# Tuning a nanobody against a FeoA-like domain

The target is a ferrous iron transporter FeoA-like domain-containing protein from Bacillota.

Target sequence: MNQHPIPLNQLPIGQKANITTISSDGRIKRRMHDLGLIDGTEIKPLYKSPAGNPVAYLIRGAVIALRSDISENIIVSLS

Starting nanobody sequence: EVQLLESGGGEVQPGGSLRLSCAASGFTFSSYPMSWYRQAPGKQREWVSTIISDGETYYAESVKGRFTISRDNAKNTLYLQMSSLRAEDTAVYYCARLEELGGEEIAPVDLVWGQGTLVTVKP

Predicted starting complex, target first:
């Protein structure tokens, strides 16, 4: 469950992982939860913007773009 | 109206090759990231590959080295060249248009789907 915990912005494109902790503040955390980013959810980075930030992630069939200042506060465990 | 129409599916022997096409209309094709997804019977739709507006490409691990995504902006057409096909590649393949990524902290990415083309790799 907590093997290989890393910030989401360090997860290589195409590699799946599960969300273990979200340390963002209340407003941002609520926004994430509304979009399905909650503990236990599988997440996979799909592609980057041309500048390398933000990155698009697959979450429960939806695609969500996250900037690195958001994704660095999401901790994932590799499957 | 945005329309995506896939073609090129069919039956193929293991190890064979196919090229899928997706004809796009109703939008400025060159400005959008485009993707292929696939759905095998009884499975969830899964991501295969993405090409973004500047031409950079990304692949699911299961298809790297075997599939090549490309686009022809003059013909408004997205392609997927598939080679070394395996039985596990049997699926309906879908073309999808994605939104270019903006600068927002958190943003949903809208997808528009085509109708799909069936690829069957014989056992």
């Amino acid at each position: 469950m907590n093997q290989h915990p890393i910030p989401l912005n360090q997860l290589p494109i195409g590699q799946k992982a599960n969300i273990t902790t979200i340390s963002s503040d209340g407003r941002i955390k609520r926004r994430m939860h509304d979009l399905g980013l909650i503990d236990g959810t599988e997440i996979k980075p799909l592609y980057k913007s041309p500048a390398g930030n933000p990155v698009a992630y697959l979450i429960r069939g939806a695609v969500i773009a996250l900037r690195s200042d958001i994704s660095e506060n999401i901790i994932v465990s590799l499957s | 109206e945005v329309q995506l129409l896939e073609s090129g599916g069919g039956e193929v022997q293991p190890g064979g090759s196919l090229r899928l096409s997706c004809a796009a209309s109703g939008f400025t094709f060159s400005s959008y990231p485009m993707s292929w997804y696939r759905q095998a019977p009884g499975k969830q739709r899964e991501w295969v590959s993405t090409i973004i507006s500047d031409g950079e490409t990304y692949y699911a691990e299961s298809v790297k080295g075997r599939f090549t995504i490309s686009r022809d902006n003059a013909k408004n057409t997205l392609y997927l060249q598939m080679s070394s096909l395996r039985a596990e590649d049997t699926a309906v393949y879908y073309c999808a248009r994605l939104e270019e990524l903006g600068g927002e902290e958190i943003a949903p990415v809208d997808l528009v789907w085509g109708q799909g083309t069936l690829v069957t790799v014989k056992p």

Nothing here was measured: every structure and every effect on binding is a model's prediction.

## P108A

Of the two, the starting sequence and its P108A mutant, the start is predicted to bind far better, so it remains the parent sequence. Pro108, in the binder's CDR3, only grazes target Arg31, Leu35, Val63 and Ile64, and alanine keeps just the touch on Val63. Further away, binder Gly103 loses its backbone hydrogen bond to target Arg67, and binder Val109 leaves target Ala65. The rigid proline ring probably helps hold the loop in shape.

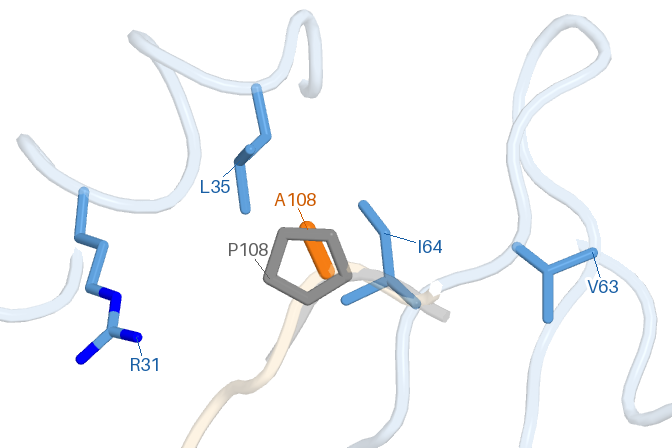
P108A, with the old side chain in gray, the new one in orange, and target Arg31, Leu35, Val63 and Ile64 in blue. Only one of the repeated predictions is pictured each time, with dashes for its possible hydrogen bonds; only those that persist from model to model count as bonds in the text.

## Y58P/L101Y

The prediction is that Y58P/L101Y weakens binding. In CDR2, Tyr58 lies against target Ile13 and Tyr47, whereas proline merely brushes Gly14 and Lys44. In CDR3, Leu101 nestles among target Tyr47, Ser49, Pro54, Val55 and Ala56, while the larger tyrosine rests on Pro54 and Ala65. Both changes give up contact with target Tyr47, and either could be responsible.

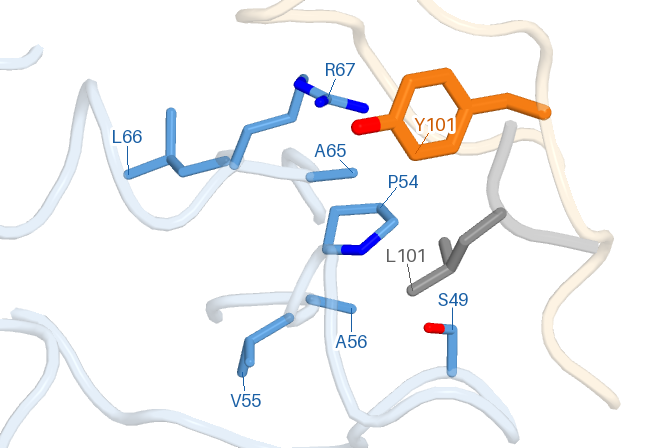
L101Y among target Ser49, Pro54, Val55, Ala56 and Ala65.

## D54N

The complex bearing D54N is predicted to be tighter than that of the parent sequence. Asp54 in CDR2 hardly reaches target Pro50, but asparagine settles against it. The two side chains are nearly the same size, so a neutral amide may simply be easier than a charge to place beside a nonpolar ring. This mutant becomes the parent sequence.

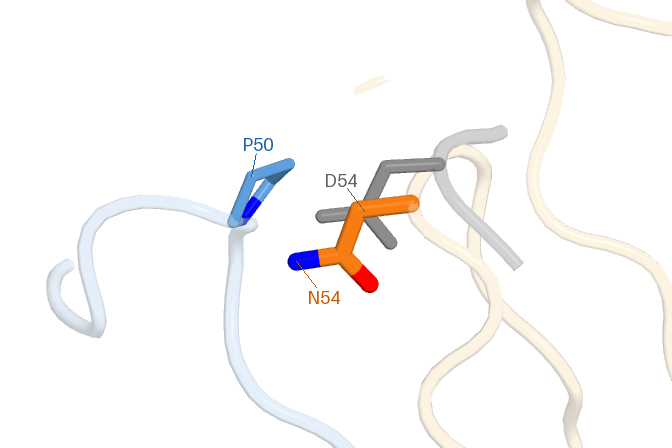
D54N beside target Pro50.

## G103Y/V109I

Built from the new parent sequence, G103Y/V109I is modelled as the stronger binder. Tyr103 keeps glycine's backbone hydrogen bond to target Arg67. Ile109, like valine, pairs its backbone with target Val63 and covers Val63, Ile64 and Ala65, now with one more carbon to offer this nonpolar strand. Elsewhere, binder Glu99 gains a backbone hydrogen bond to target Tyr47, and binder Glu105 no longer sits near the like charge of target Asp69. This mutant alone cannot divide the credit, and both changes are carried forward.

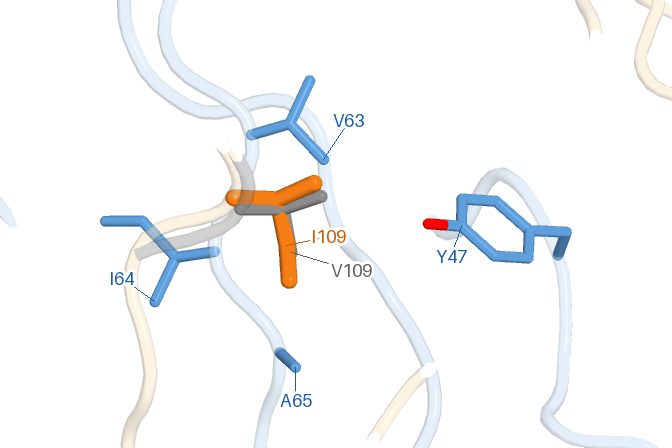
V109I with target Tyr47, Val63, Ile64 and Ala65.

## N54D

Compared with the parent sequence, the reversion N54D has worse computed binding. In this background both asparagine and aspartate only skim target Pro50, so the contacts do not explain the difference. Still, the neutral side chain is now favored in two backgrounds, which suggests that charge matters more here than packing. Asn54 stays.

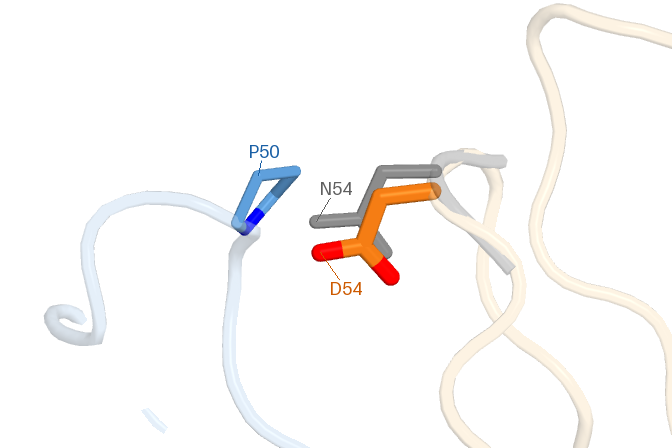
N54D next to target Pro50.

## L98I/A107Y

Swap in L98I/A107Y and the nanobody is expected to bind more weakly. Ile98 in CDR3 meets target Tyr47 as leucine does. Tyr107 keeps the backbone pairing with target Ala65 and adds packing on it, while binder Ile106 gains target Met32. However, binder Pro33 comes off target Tyr47, and framework Trp47 loses target Gly14 and Lys44. The local gains may come at the price of a poorer fit elsewhere.

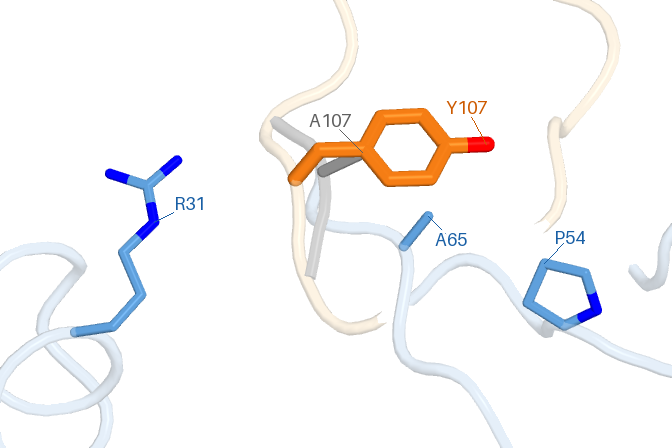
A107Y with target Arg31, Pro54 and Ala65.

## E104Y

Between the parent sequence and E104Y, the better predicted binder is the parent. Glutamate and tyrosine at this CDR3 position both make only glancing contact with target Arg67. Next door, however, binder Tyr103 loses its backbone hydrogen bond to that arginine. An acidic side chain may suit the nearby positive charge even without a salt bridge.

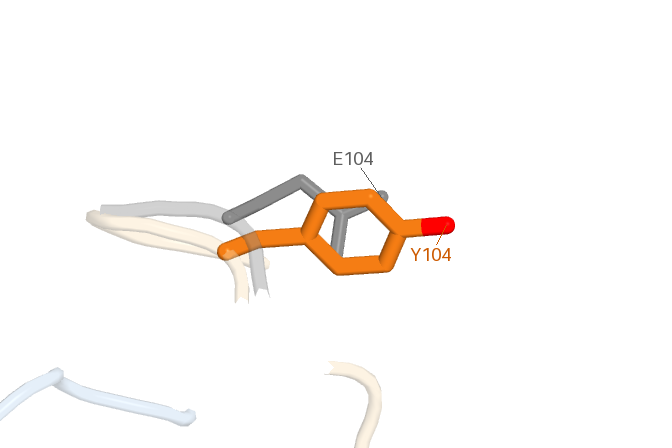
E104Y, with no target residue close enough to be drawn.

## L111F

L111F is expected to weaken binding. Leucine and phenylalanine at this position late in CDR3 both rest on target Val63. The mutant even adds contacts, from binder Asn54 to target Pro50 and from binder Leu101 to target Lys48. The contacts therefore do not account for the loss, and more of them need not mean a better design.

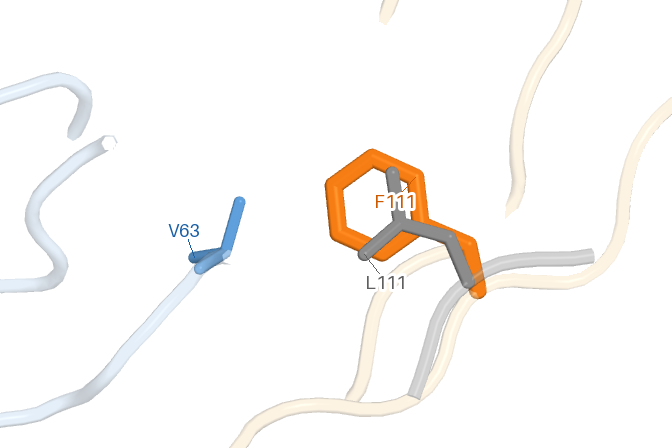
L111F against target Val63.

## I52L

With I52L, the modelled complex is looser than that of the parent sequence. Ile52 in CDR2 spans target Tyr47 and Pro50, but leucine holds only Tyr47. Binder Glu100 also loses target Pro50, binder Trp47 loses target Gly14, and binder Glu105 again approaches target Asp69, although binder Leu101 gains target Lys48. Since the two side chains are isomers, the position of the branch probably governs the fit.

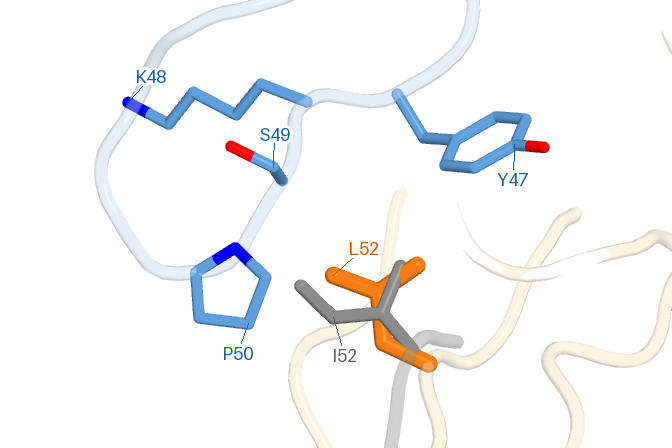
I52L alongside target Tyr47, Lys48, Ser49 and Pro50.

## Y103G/E104Y

Made from the same parent sequence, Y103G/E104Y is predicted to be a far weaker binder. Gly103 makes the backbone hydrogen bond to target Arg67, and Tyr104 scarcely meets that residue, so the contacts reveal little. The useful comparison is with E104Y alone, which costs less. It suggests that binder Tyr103 contributes something, perhaps by leaving the loop less flexible than glycine does.

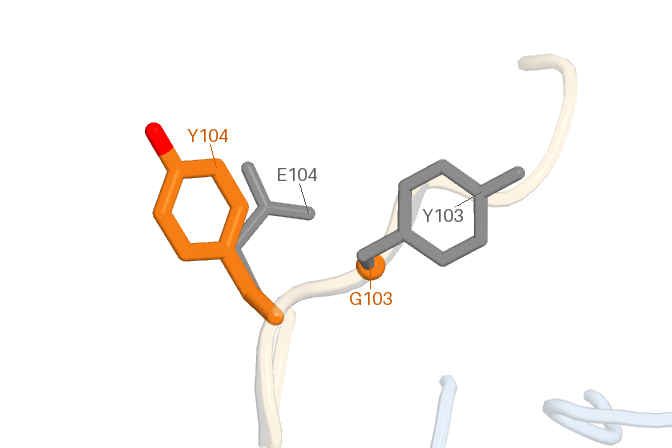
Y103G/E104Y, with no target residue near enough to appear.

## L101R/I106M

Set against the parent sequence, L101R/I106M is computed to bind far worse. Arg101 finds no stable contact, abandoning leucine's seat among target Tyr47, Ser49, Pro54, Val55 and Ala56. Met106 keeps target Arg31 and Ile70 but trades Leu66 for Met32 and Leu35. The binder also loses the Glu105 salt bridge to target Arg27, the Glu99 hydrogen bond to target Tyr47 and the Trp47 contact with target Gly14. A long, charged side chain seems ill suited to leucine's largely nonpolar site, though methionine may share the blame.

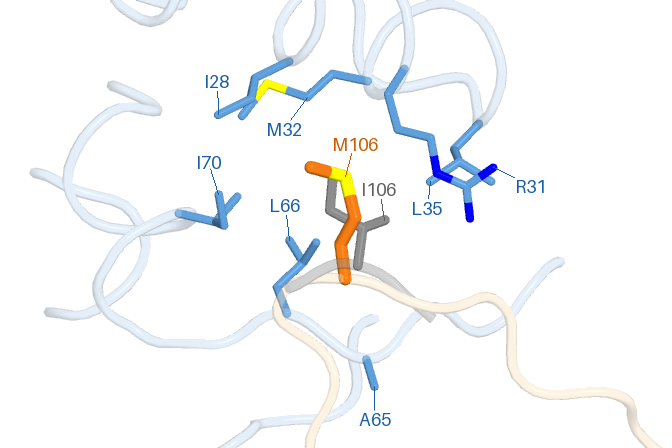
I106M among target Arg31, Met32, Leu35, Leu66 and Ile70.

## E105Y

Put in E105Y and the nanobody ends up much weaker in predicted binding. In the parent sequence, Glu105 of CDR3 forms salt bridges with target Arg27 and Arg67. Tyrosine preserves the backbone pairing with Arg67 and the packing on target Arg67 and Ile70, but it cannot replace the charge. With those other contacts intact, the lost salt bridges are the likely cause.

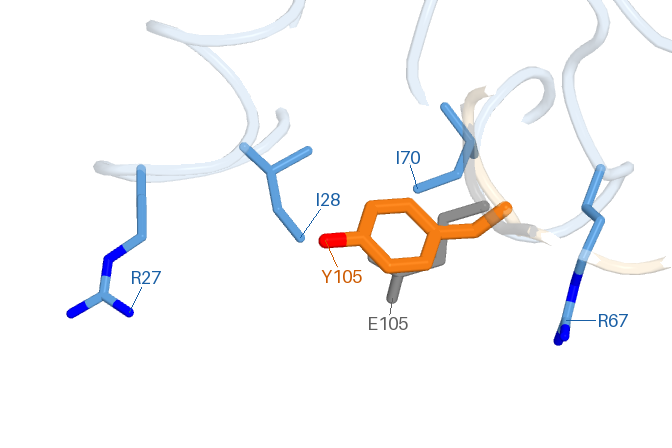
E105Y with target Arg27, Ile28, Arg67 and Ile70.

## Y58N/G102P

Of the parent sequence and Y58N/G102P, the parent is modelled as the better binder. Asn58 still reaches target Ile13 but loses the contact that the aromatic ring makes with target Tyr47. Pro102, like glycine, only brushes target Pro54. Nearby, binder Leu101 gains target Lys48, while binder Glu100 leaves target Pro50 and binder Tyr103 loses its hydrogen bond to target Arg67. The missing ring, a backbone constrained by proline, or both could be at fault.

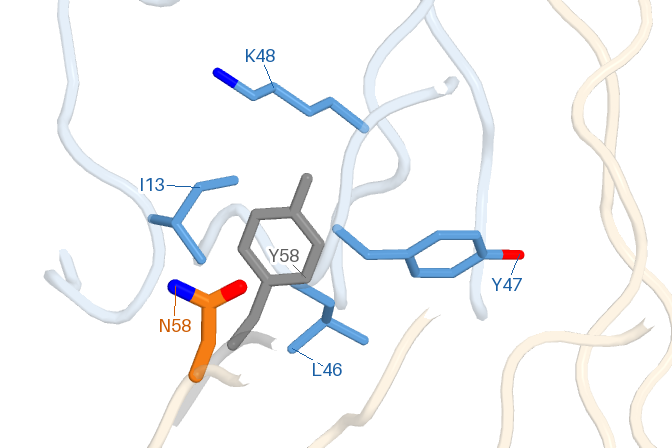
Y58N near target Ile13, Leu46, Tyr47 and Lys48.

## L98A

The expectation from the model is that L98A strengthens binding. Alanine still touches target Tyr47 despite its small size, and the only contact lost is between framework Trp47 and target Gly14. No new contact explains the gain. Possibly a methyl group is enough here, and leucine crowds a tyrosine that several other binder residues surround. Ala98 joins the parent sequence.

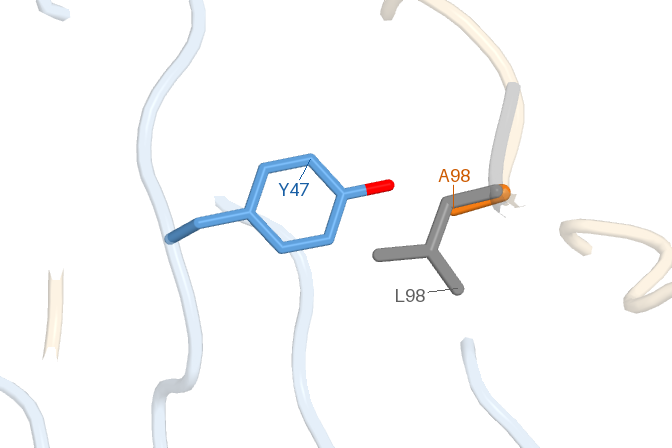
L98A beside target Tyr47.

## P33N/L101N

The complex carrying P33N/L101N is predicted to be looser than that of the updated parent sequence. Pro33 in CDR1 sits against target Tyr47, which Asn33 hardly touches. Asn101 meets only target Pro50, giving up leucine's broad contact. Binder Glu99 exchanges its backbone hydrogen bond to target Tyr47 for another hydrogen bond and packing there, while binder Ala98 and Glu100 lose target Tyr47 and Pro50, respectively. Polar amides appear to be poor substitutes at one or both positions.

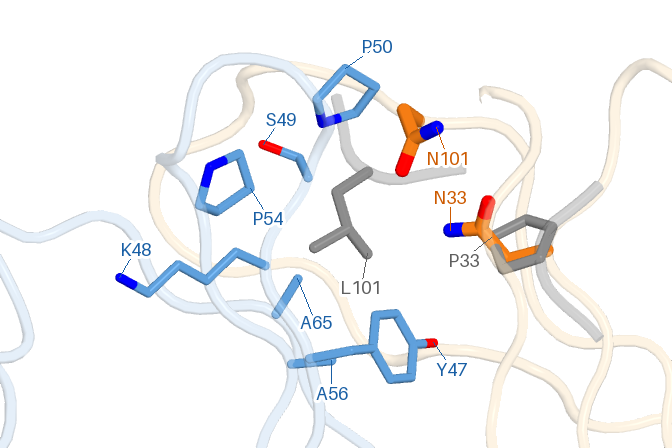
P33N/L101N with target Tyr47, Ser49, Pro50, Pro54 and Ala56.

## P33R/Y58F

Derived from the parent sequence, P33R/Y58F is by far the weaker binder in the prediction. Arg33 still lies on target Tyr47, and Phe58 retains target Ile13, Tyr47 and Lys48. The losses fall in CDR3, where Ala98 and the Glu99 backbone let go of target Tyr47 and Glu100 leaves target Pro50. The bulky arginine may displace that loop, but the missing hydroxyl at position 58 cannot be ruled out.

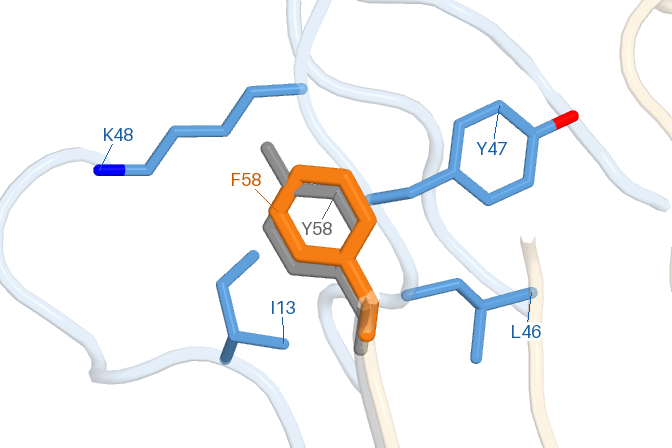
Y58F with target Ile13, Leu46, Tyr47 and Lys48.

## P108M/I109M

Weighed against the parent sequence, P108M/I109M has poorer computed binding. Binder Pro108 by now rests on target Leu35, whereas methionine only skims Leu35, Ala62, Val63 and Ile64. Met109 keeps the backbone pairing with target Val63 and the packing on Val63 and Ala65, and adds Ile64. Two flexible side chains may support this extended stretch less well than a proline and a beta-branched residue.

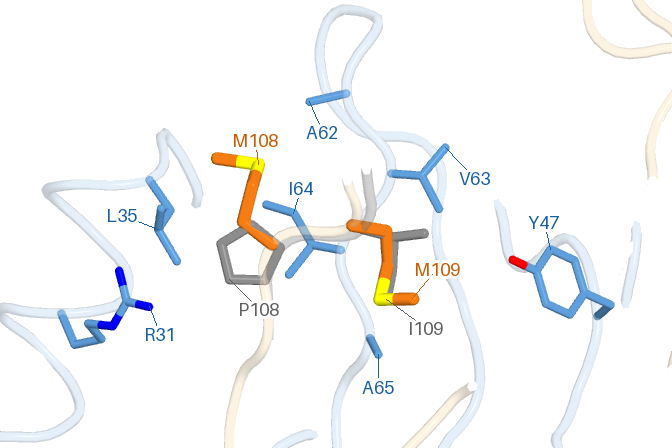
P108M/I109M along target Leu35, Ala62, Val63, Ile64 and Ala65.

## I106L

Introduce I106L and the result is a weaker predicted binder. Ile106 in CDR3 contacts target Arg31, Leu66 and Ile70. Leucine loses Ile70 but adds target Ile28, Met32, Leu35 and Ile64, plus a backbone hydrogen bond to Arg31. This wider reach does not explain a loss, so isoleucine's branching or its hold on Ile70 may matter more.

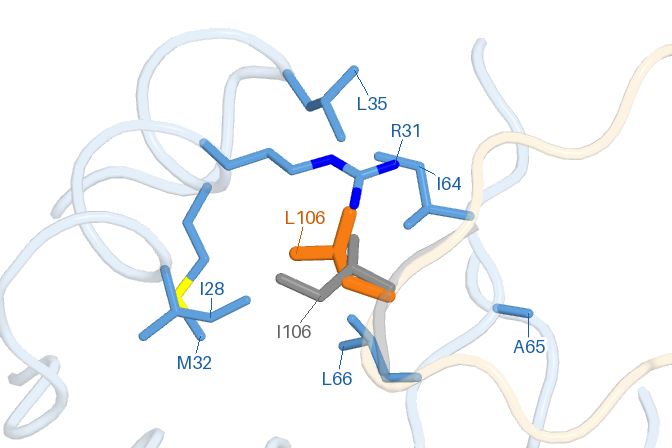
I106L among target Ile28, Arg31, Met32, Leu35, Ile64 and Leu66.

## S53V

Between the parent sequence and S53V, neither is predicted to be the better binder. Serine and valine at this CDR2 position both lie at the fringe of target Pro50, apparently too far out for the added nonpolar surface to count. Ser53 is kept.

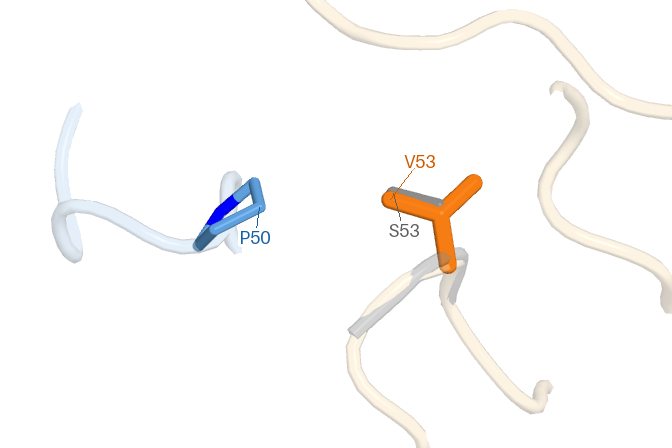
S53V near target Pro50.

## The final sequence and what the target favors

The best design of the series carries D54N/L98A/G103Y/V109I. It is predicted to bind far better than the start, and its interface is modelled with confidence.

Final nanobody sequence: EVQLLESGGGEVQPGGSLRLSCAASGFTFSSYPMSWYRQAPGKQREWVSTIISNGETYYAESVKGRFTISRDNAKNTLYLQMSSLRAEDTAVYYCARAEELGYEEIAPIDLVWGQGTLVTVKP

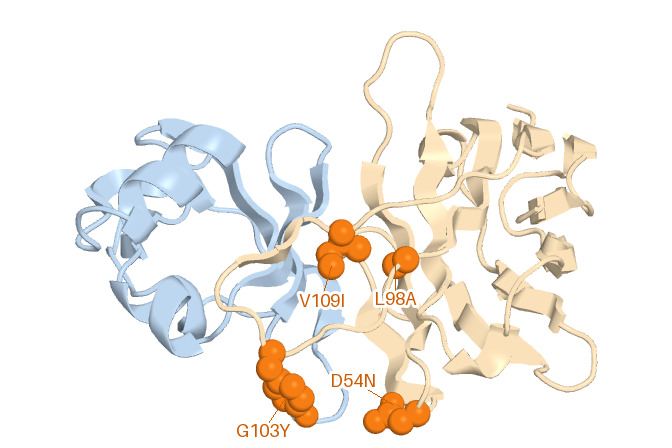
The whole final complex, with the target in pale blue, the binder in pale orange and the side chains of D54N/L98A/G103Y/V109I as orange spheres.

The predictions favor a CDR3 that runs along the target's strand, with the backbones of binder Glu105, Ala107 and Ile109 bonded to target Arg67, Ala65 and Val63. This stretch does best with a negative charge at 105 for target Arg27, isoleucine at 106 against the helices, proline at 108 and a branched nonpolar residue at 109. Just before it, tyrosine at 103 and glutamate at 104 are preferred despite little side-chain contact.

The other anchor is target Tyr47 and the loop that follows it. Binder Pro33, Thr50, Ile52, Tyr58, Ala98 and Leu101 gather around that tyrosine, and the Glu99 backbone hydrogen bonds to it. Single changes favor isoleucine over leucine at 52, a neutral amide over an acid at 54, and small alanine over leucine at 98. Support for proline at 33, tyrosine at 58 and leucine at 101 is less direct, because it comes from paired changes.

The predictions argue most clearly against removing the charge at 105 or the proline at 108. They also disfavor the mutants that put polar or bulky residues at 33 or 101, or an aromatic ring at 104, 107 or 111. Extra contacts alone are a poor guide to predicted binding on this target.